A protein surface that mixes acidic side chains with oily ones poses a chemical problem: a binder must push water aside to make contact, yet every polar group it buries needs a new partner. The target here, a DUF3168 domain-containing protein from Flavobacteriaceae, presents such a surface along its helices and adjoining loops.

Target sequence: MKKTGGQIEYEIYNLWKDLINEEINGTFYLRGTRPINSDKEDAIISFMTGLDDQMQTGALNINIYVPDIDIGNSNSVKNIARCNELEAFMLQLTENWTVKSEYKFTLGQTINTFEEDDIHQHFVNVKLKYKRLTI

The starting design is an 84-residue minibinder that meets the target with its second and third helices.

Starting sequence: SVEGVESVSDVEEIIKELQKMPPEERKAKAKELTSQAIQLLADLKKKLKAVQASGGSSSSISAISSKKRTIVFLVLLLLKILGQ

The two are predicted to dock like this:
Amino acid sequence: MKKTGGQIEYEIYNLWKDLINEEINGTFYLRGTRPINSDKEDAIISFMTGLDDQMQTGALNINIYVPDIDIGNSNSVKNIARCNELEAFMLQLTENWTVKSEYKFTLGQTINTFEEDDIHQHFVNVKLKYKRLTI
Amino acid sequence: SVEGVESVSDVEEIIKELQKMPPEERKAKAKELTSQAIQLLADLKKKLKAVQASGGSSSSISAISSKKRTIVFLVLLLLKILGQ
């Protein structure tokens, strides 16, 4: 039984929402649903690509946004300690996901943090590769 | 109870005891413990926020954070049992 990108995104969101929501001080969102002016640690899952064969395979991003630390004079810097904590949390979550379910996950790359200069934040980027059986 | 879990070995002991149970009882207990563990994570999140707001020591913050990580590990193993 094949699923669409939106269905896959929603299902993976539901697998992890309790754990992610309890780790961050904001909210875990589906793509496009984060409030524009949020100053909280929000996480966003986004379906990126998929191939449909006997198995559906593809990639999603989970990005966790972390507000910068205000250091005065309209300057801000990366909250390095918090970003590193969230990188470790997501590594724990993804590496220890051995739940027998419809989905299998691997990391598409090393978990890393990137700048979001336009909003004085950084985000922890998790590239997930998924695999599911359609039959 | 999940409140007493402090280390990975405590988690492993809980999982070991669950695995001795018949399958239906194992899943019922794992579901109960998962609910308790998620609630504990919520309580620890509130406690961490309160300690940080009051200028708590780095050792207090580290202890709460370490316990949260251990409870996440427990939840992941409990979810594995529930998926069997």
């Amino acid at each position: 039984m094949k699923k669409t990108g939106g269905q896959i995104e929603y299902e993976i969101y539901n697998l992890w929402k309790d754990l992610i929501n309890e780790e961050i001080n904001g909210t875990f969102y589906l793509r496009g649903t984060r409030p524009i002016n949020s100053d909280k640690e929000d996480a966003i899952i986004s379906f990126m690509t998929g191939l449909d064969d006997q198995m559906q395979t593809g990639a999603l991003n989970i990005n966790i946004y972390v507000p910068d630390i205000d250091i005065g004079n309209s300057n801000s810097v990366k909250n390095i300690a918090r970003c590193n904590e969230l990188e470790a949390f997501m590594l724990q979550l993804t590496e220890n996901w051995t739940v027998k379910s419809e989905y299998k996950f691997t990391l598409g790359q090393t978990i890393n943090t990137f700048e979001e200069d336009d909003i004085h934040q950084h985000f922890v980027n998790v590239k997930l590769k998924y695999k599911r059986l359609t039959i | 109870s999940v409140e007493g879990v402090e280390s990975v070995s405590d988690v492993e002991e809980i999982i070991k005891e669950l695995q001795k149970m018949p399958p239906e009882e194992r899943k019922a207990k794992a579901k109960e413990l998962t609910s308790q563990a998620i609630q504990l994570l919520a309580d620890l999140k509130k406690k961490l926020k309160a300690v940080q707001a009051s200028g708590g020591s780095s050792s207090s913050i580290s202890a709460i954070s370490s316990k949260k990580r251990t409870i996440v590990f427990l939840v992941l193993l409990l979810l594995k049992i529930l998926g069997q």

All structures and binding effects described here are computed, and none has been checked by experiment. Each variant is made from the template, meaning the best design so far, and compared with it. Mutations are always in the binder.

Q: What happens with Ala42→His + Leu79→Asp?

A: The modelled interaction gets stronger, and this variant becomes the template. On helix 2, Ala42 hardly reaches target Glu22, whereas histidine rests against it and forms a hydrogen bond. On helix 3, Leu79 lies against target Trp97; aspartate instead hydrogen-bonds to that residue and makes a salt bridge with target Lys100. Both new side chains find polar partners, so either or both may account for the gain.

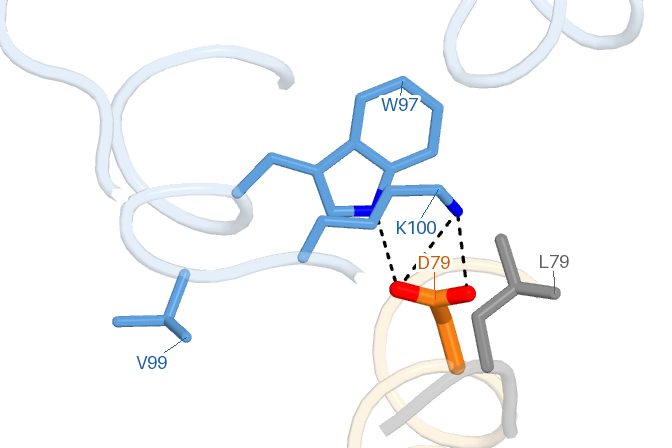
Leu79→Asp, with the old side chain in gray, the new one in orange, and target Trp97, Val99 and Lys100 in blue. Throughout, dashed lines are the polar contacts of just the one model drawn; a bond that most other predictions lack is treated as absent in the text.

Q: How does Arg69→Tyr fare?

A: It gives a much poorer predicted binder. In the template, Arg69 on helix 3 forms salt bridges with target Glu23 and Glu85. The variant cannot be placed reliably on the target, so its contacts are unknown. Losing a positive charge between acidic residues is a plausible cause.

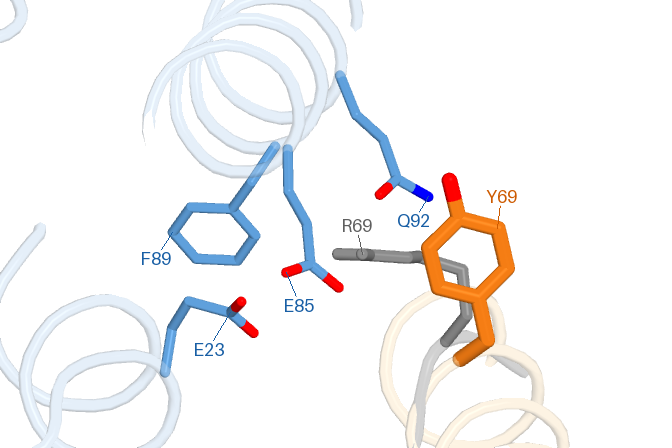
Arg69→Tyr, laid onto the template's pose, near target Glu23, Glu85, Phe89 and Gln92.

Q: What does Asp79→Tyr do?

A: The mutation is computed to be favorable and joins His42 in the template. Position 79 gives up its hydrogen bond to target Trp97 and its salt bridge to target Lys100, and the new ring settles against target Leu19 and Trp97. Binder Lys80 also gains contact with target Thr98, while binder Leu76 loses target Gln92 and Asn96. Covering this hydrophobic patch appears to be worth more than the aspartate's polar bonds.

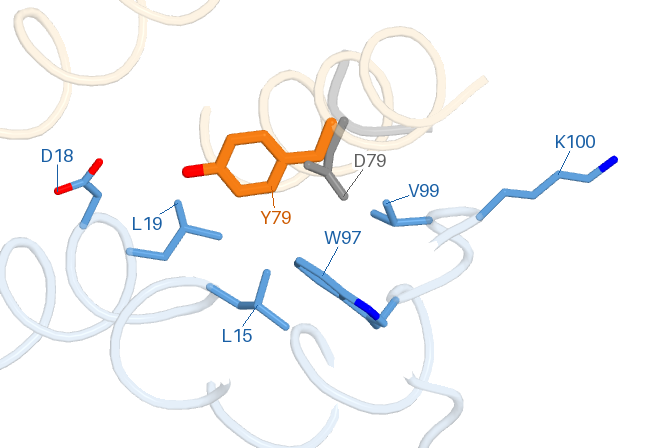
Asp79→Tyr among target residues including Leu19, Trp97 and Lys100.

Q: What follows from Arg69→Ser + Val72→Ile?

A: The modelled interaction gets far weaker. Serine hydrogen-bonds to target Gln92 but lacks the arginine's salt bridges to target Glu23 and Glu85. One helical turn along, isoleucine keeps the valine's contacts with target Phe89 and Gln92 but loses Leu19, despite being larger. The missing charge would fit the Arg69→Tyr result, although altered packing at position 72 may share the blame.

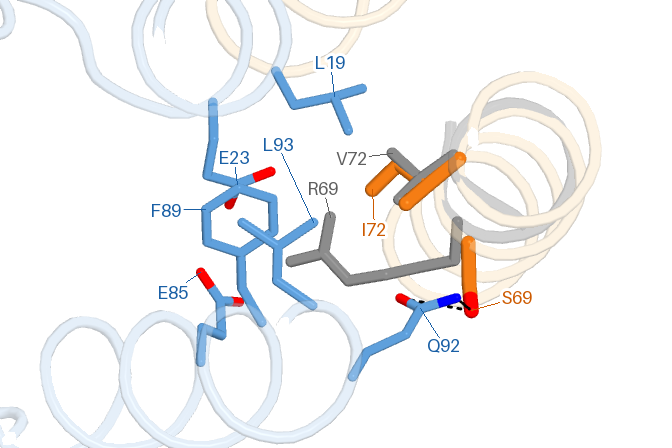
Arg69→Ser + Val72→Ile, with target Leu19, Glu23, Glu85, Phe89 and Gln92.

Q: How does Tyr79→Thr + Lys80→Tyr compare with the template?

A: It is a far poorer predicted binder. Threonine still touches target Trp97 but does not reach target Leu19, which binder Val72 also loses. At position 80, tyrosine sits against target Thr98 as lysine does. Reduced coverage of the hydrophobic patch is a reasonable explanation, but it cannot be separated here from the replacement of the lysine.

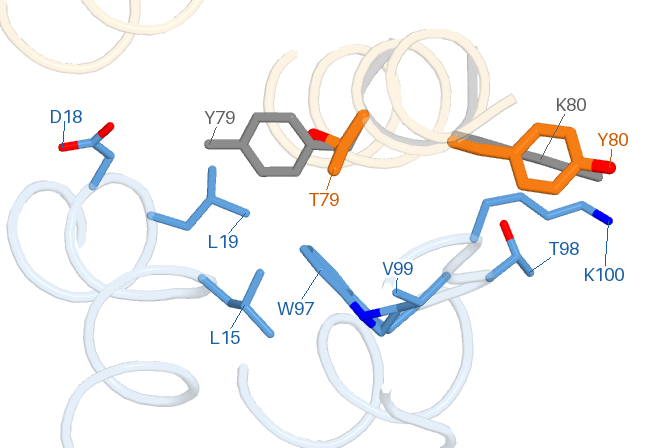
Tyr79→Thr + Lys80→Tyr beside target Leu19, Trp97 and Thr98.

Q: What is the effect of Lys45→Gln + Phe73→Ile?

A: The pair is computed to be strongly unfavorable. Lys45, on helix 2, lies across target Glu22 and hydrogen-bonds to the backbone of target Asn21 and Ile24, where a helix gives way to a loop. The shorter, neutral glutamine only brushes this region. Position 73, on helix 3, grazes target Gln92 with either side chain. The contacts point toward the lost lysine bonds, though a cost from Ile73 cannot be excluded.

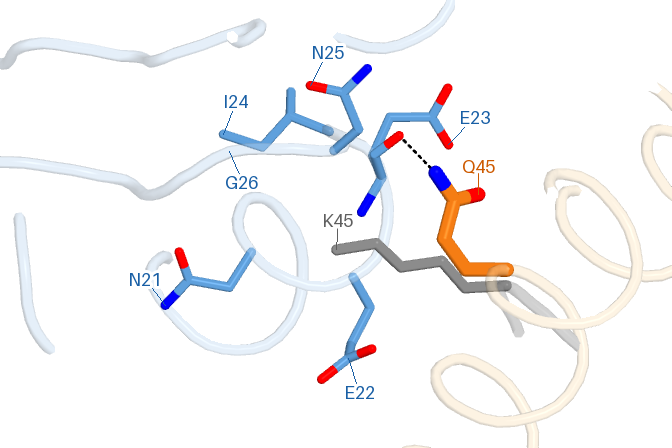
Lys45→Gln next to the target stretch from Asn21 to Gly26.

Q: What happens with Ser65→Lys?

A: This variant is a better predicted binder and becomes the template. Ser65, on helix 3, scarcely reaches target Glu85. Lysine is long enough to lie against that glutamate and form a salt bridge with it. The gain probably comes from adding a complementary charge at a position that previously offered the target little.

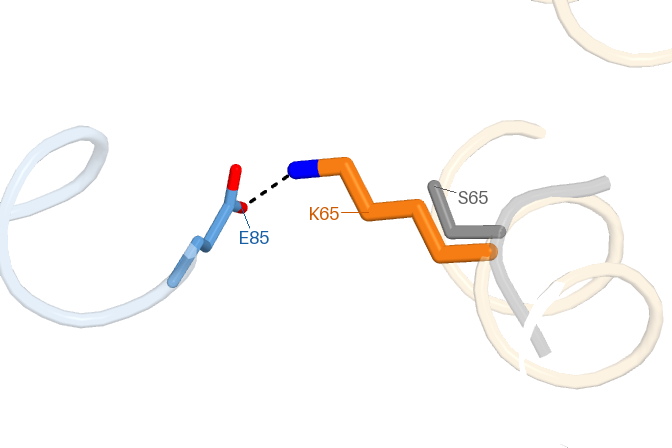
Ser65→Lys opposite target Glu85.

Q: How does Ile38→Gly + Tyr79→Ile turn out?

A: The modelled interaction gets much weaker. In the template, Ile38 on helix 2 rests on target Asp18, and Tyr79 covers target Leu19 and Trp97. No dependable arrangement emerges for the variant, so only general chemistry can suggest a cause. Glycine removes a side chain and tends to destabilize helices, while isoleucine lacks the reach of an aromatic ring.

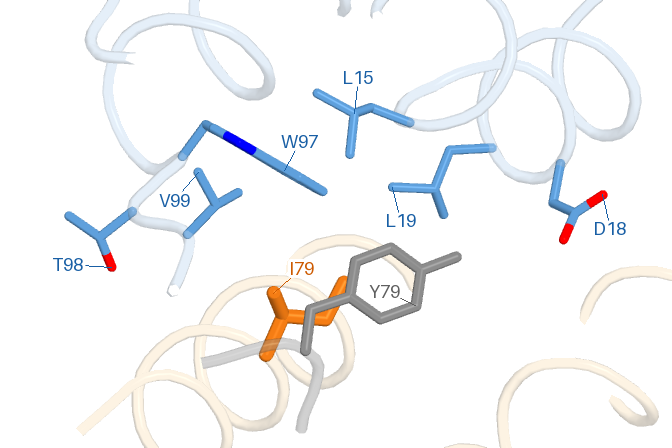
Tyr79→Ile near target Leu15, Asp18, Leu19 and Trp97.

Q: What comes of Lys45→Tyr + Val72→His?

A: The combination is computed to be highly unfavorable, and its position on the target is uncertain. It removes the lysine that bonds to the backbone of target Asn21 and Ile24. It also puts a larger, polar ring where valine nestles among target Leu19, Phe89 and Gln92. Either change could disturb the fit.

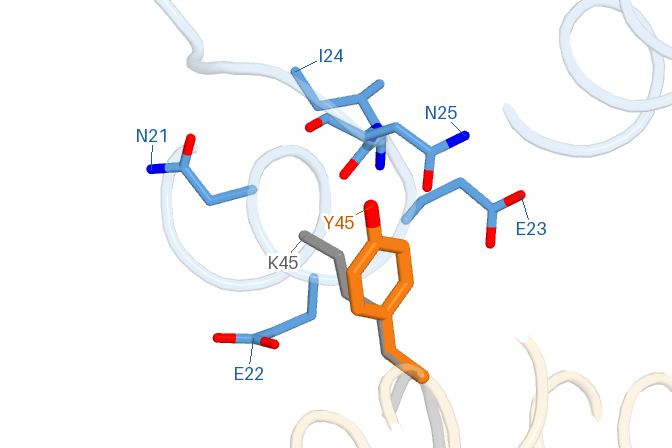
Lys45→Tyr, superimposed on the template's pose, beside target Asn21 through Asn25.

Q: What does Lys49→Ser do?

A: Predicted binding is essentially unchanged, and the template keeps Lys49. This helix 2 residue only skims target Asn25, and serine makes no lasting contact, which suggests a peripheral position. The salt bridge between binder Lys68 and target Glu23 also disappears, without an evident penalty.

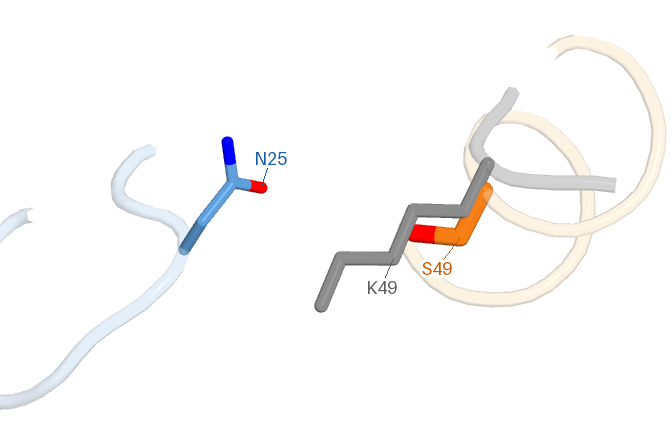
Lys49→Ser near target Asn25.

Q: How does His42→Tyr + Lys80→Tyr fare?

A: The modelled interaction gets weaker. Tyr42 still leans on target Glu22 but lacks the histidine's hydrogen bond, and Tyr80 preserves the contact with target Thr98. The missing bond may explain the decline. So may the loss of a positive charge from a binder facing an acidic site, since neither mutation is tested alone.

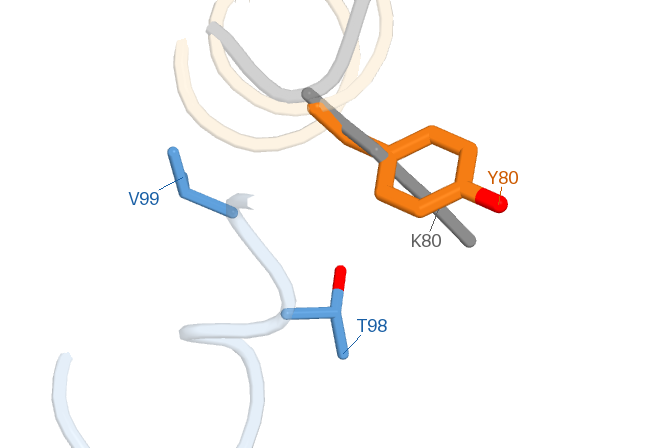
Lys80→Tyr alongside target Thr98 and Val99.

Q: What is the effect of Phe73→Leu?

A: The mutation is computed to be about neutral and is not carried forward. Phenylalanine has only a glancing contact with target Gln92, and leucine is similarly loose against target Gln92 and Asn96. The aromatic ring therefore seems dispensable. Binder Lys68 again loses its salt bridge to target Glu23 at little apparent cost.

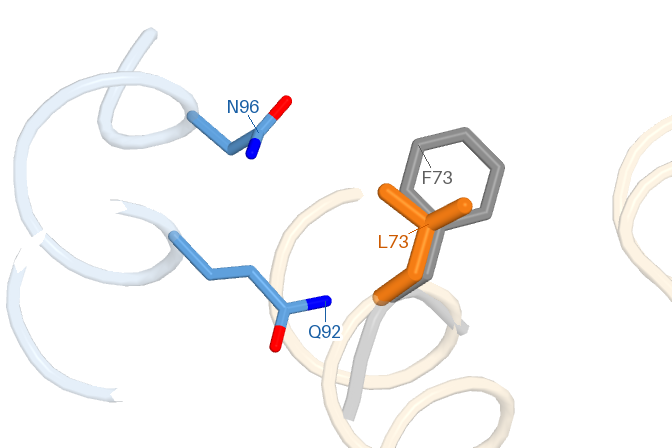
Phe73→Leu with target Gln92 and Asn96.

Q: What happens with Lys45→Met?

A: The result is a poorer predicted binder. Methionine is long and flexible like lysine, and it finds a contact with target Asn25. However, it has no amino group to donate hydrogen bonds to the backbone of target Asn21 and Ile24. Because this mutation comes alone, it suggests that reach is not enough at position 45.

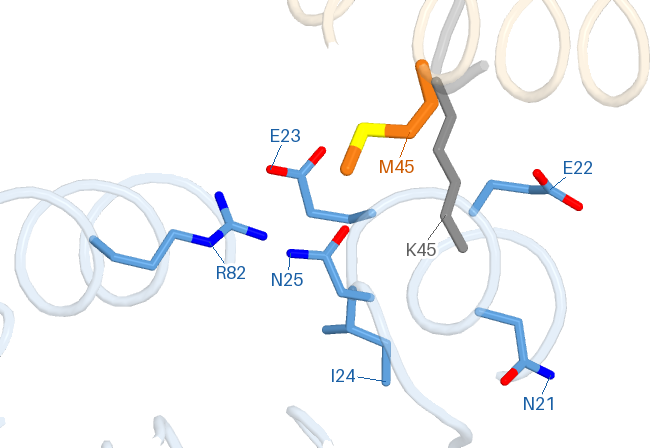
Lys45→Met near target Asn21 through Asn25 and Arg82.

Q: How does Lys45→Ser + Arg69→Tyr compare with the template?

A: Its modelled interaction is far weaker. Serine hydrogen-bonds to the backbone of target Glu22, replacing the lysine's bonds to target Asn21 and Ile24. Tyr69 lies against target Gln92 and keeps the bond from its own backbone to that residue, but the salt bridge to target Glu23 is gone. Binder Lys65 also stops packing against target Glu85. The new neutral contacts apparently cannot make up for the lost charged ones.

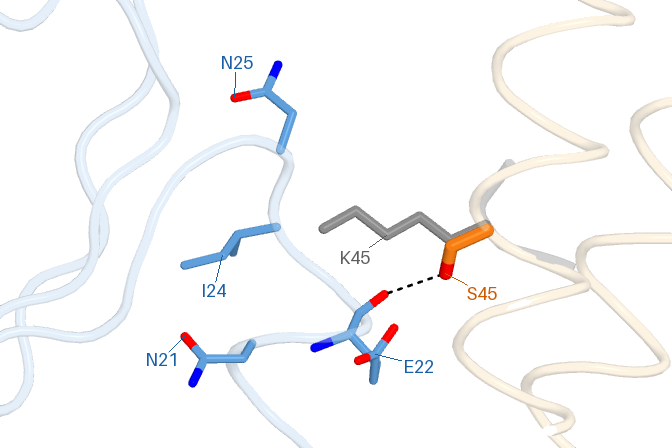
Lys45→Ser beside target Asn21, Glu22, Ile24 and Asn25.

Q: What does Lys45→Tyr do by itself?

A: It is computed to be unfavorable. The ring spreads over target Glu23, Ile24 and Asn25, and tyrosine hydrogen-bonds to the Asn25 backbone. The lysine's bonds are lost, however, along with the packing of binder Lys65 on target Glu85 and the bond from binder Lys68 to the target Glu22 backbone. Broader contact seems a poor trade for a well-placed charge. The decline is smaller than with Lys45→Tyr + Val72→His, which suggests that His72 carries its own cost.

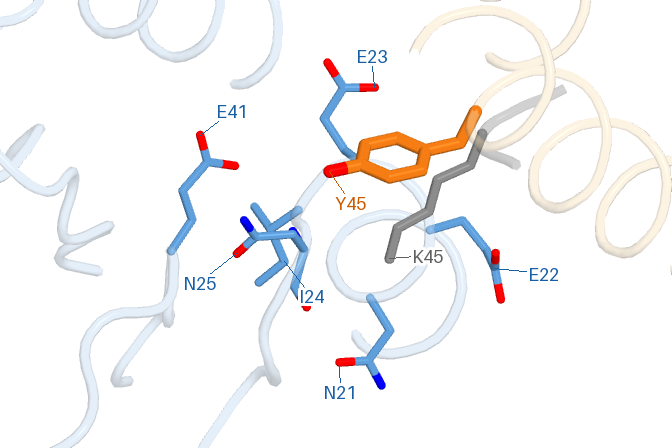
Lys45→Tyr with target Asn21 through Asn25 and Glu41.

Q: What follows from Lys45→Leu?

A: The modelled interaction gets weaker. Leucine rests on target Glu22 as lysine does, but it cannot bond to the backbone of target Asn21 and Ile24. Carbonyl oxygens at the end of a helix lack their usual partners and suit a positively charged donor. That may be why no neutral replacement tried here matches lysine.

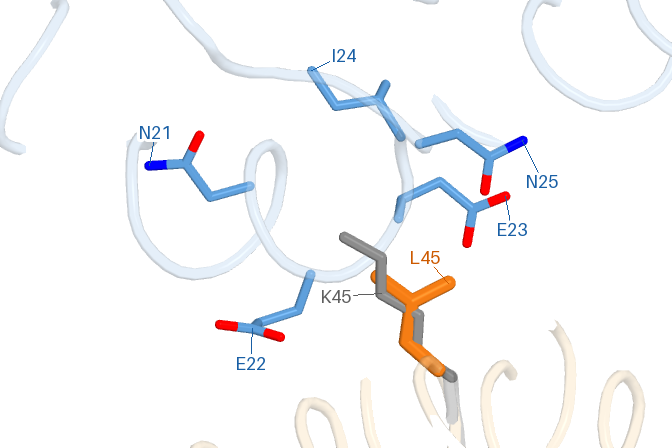
Lys45→Leu facing target Asn21 through Asn25.

The best design overall is the template carrying Ala42→His + Ser65→Lys + Leu79→Tyr, with position 79 reached by way of aspartate. It is a far better predicted binder than the start, and its interface is modelled with confidence.

Final sequence: SVEGVESVSDVEEIIKELQKMPPEERKAKAKELTSQAIQLLHDLKKKLKAVQASGGSSSSISAIKSKKRTIVFLVLLLYKILGQ

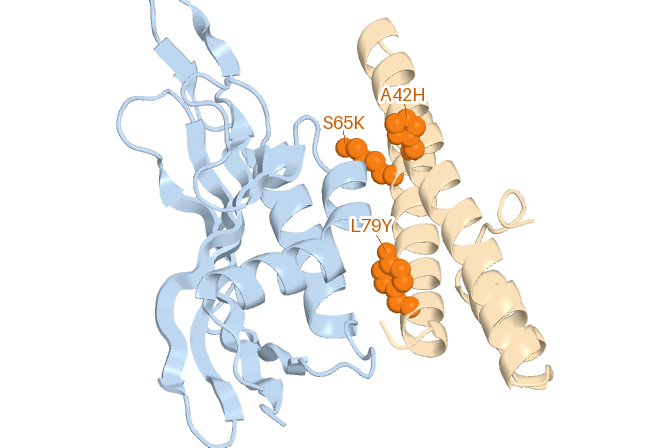
The whole final complex, with the target in pale blue, the binder in pale orange and the side chains that differ from the start as orange spheres.

The predictions favor a binder that covers the target's hydrophobic patch and meets the neighboring acids with positive charge. On helix 3, Val72, Val75, Leu76 and Tyr79 together cover target Leu19, Phe89, Leu93 and Trp97, with a compact nonpolar residue apparently suiting position 72 and an aromatic ring suiting 79. Long, basic side chains are favored at 65 and 69, where they pair with target Glu85 and Glu23.

On helix 2, the predictions favor Lys45 for bonding to the target backbone at Asn21 and Ile24. Binder His42 adds a hydrogen bond to target Glu22, and binder Ile38 and Leu41 supply packing, though their separate contributions are untested. Positions 49 and 73 appear more tolerant. The changes to avoid, by these predictions, are neutral residues at 45 or 69 and, less certainly, a bulky polar residue at 72 or a smaller side chain at 79.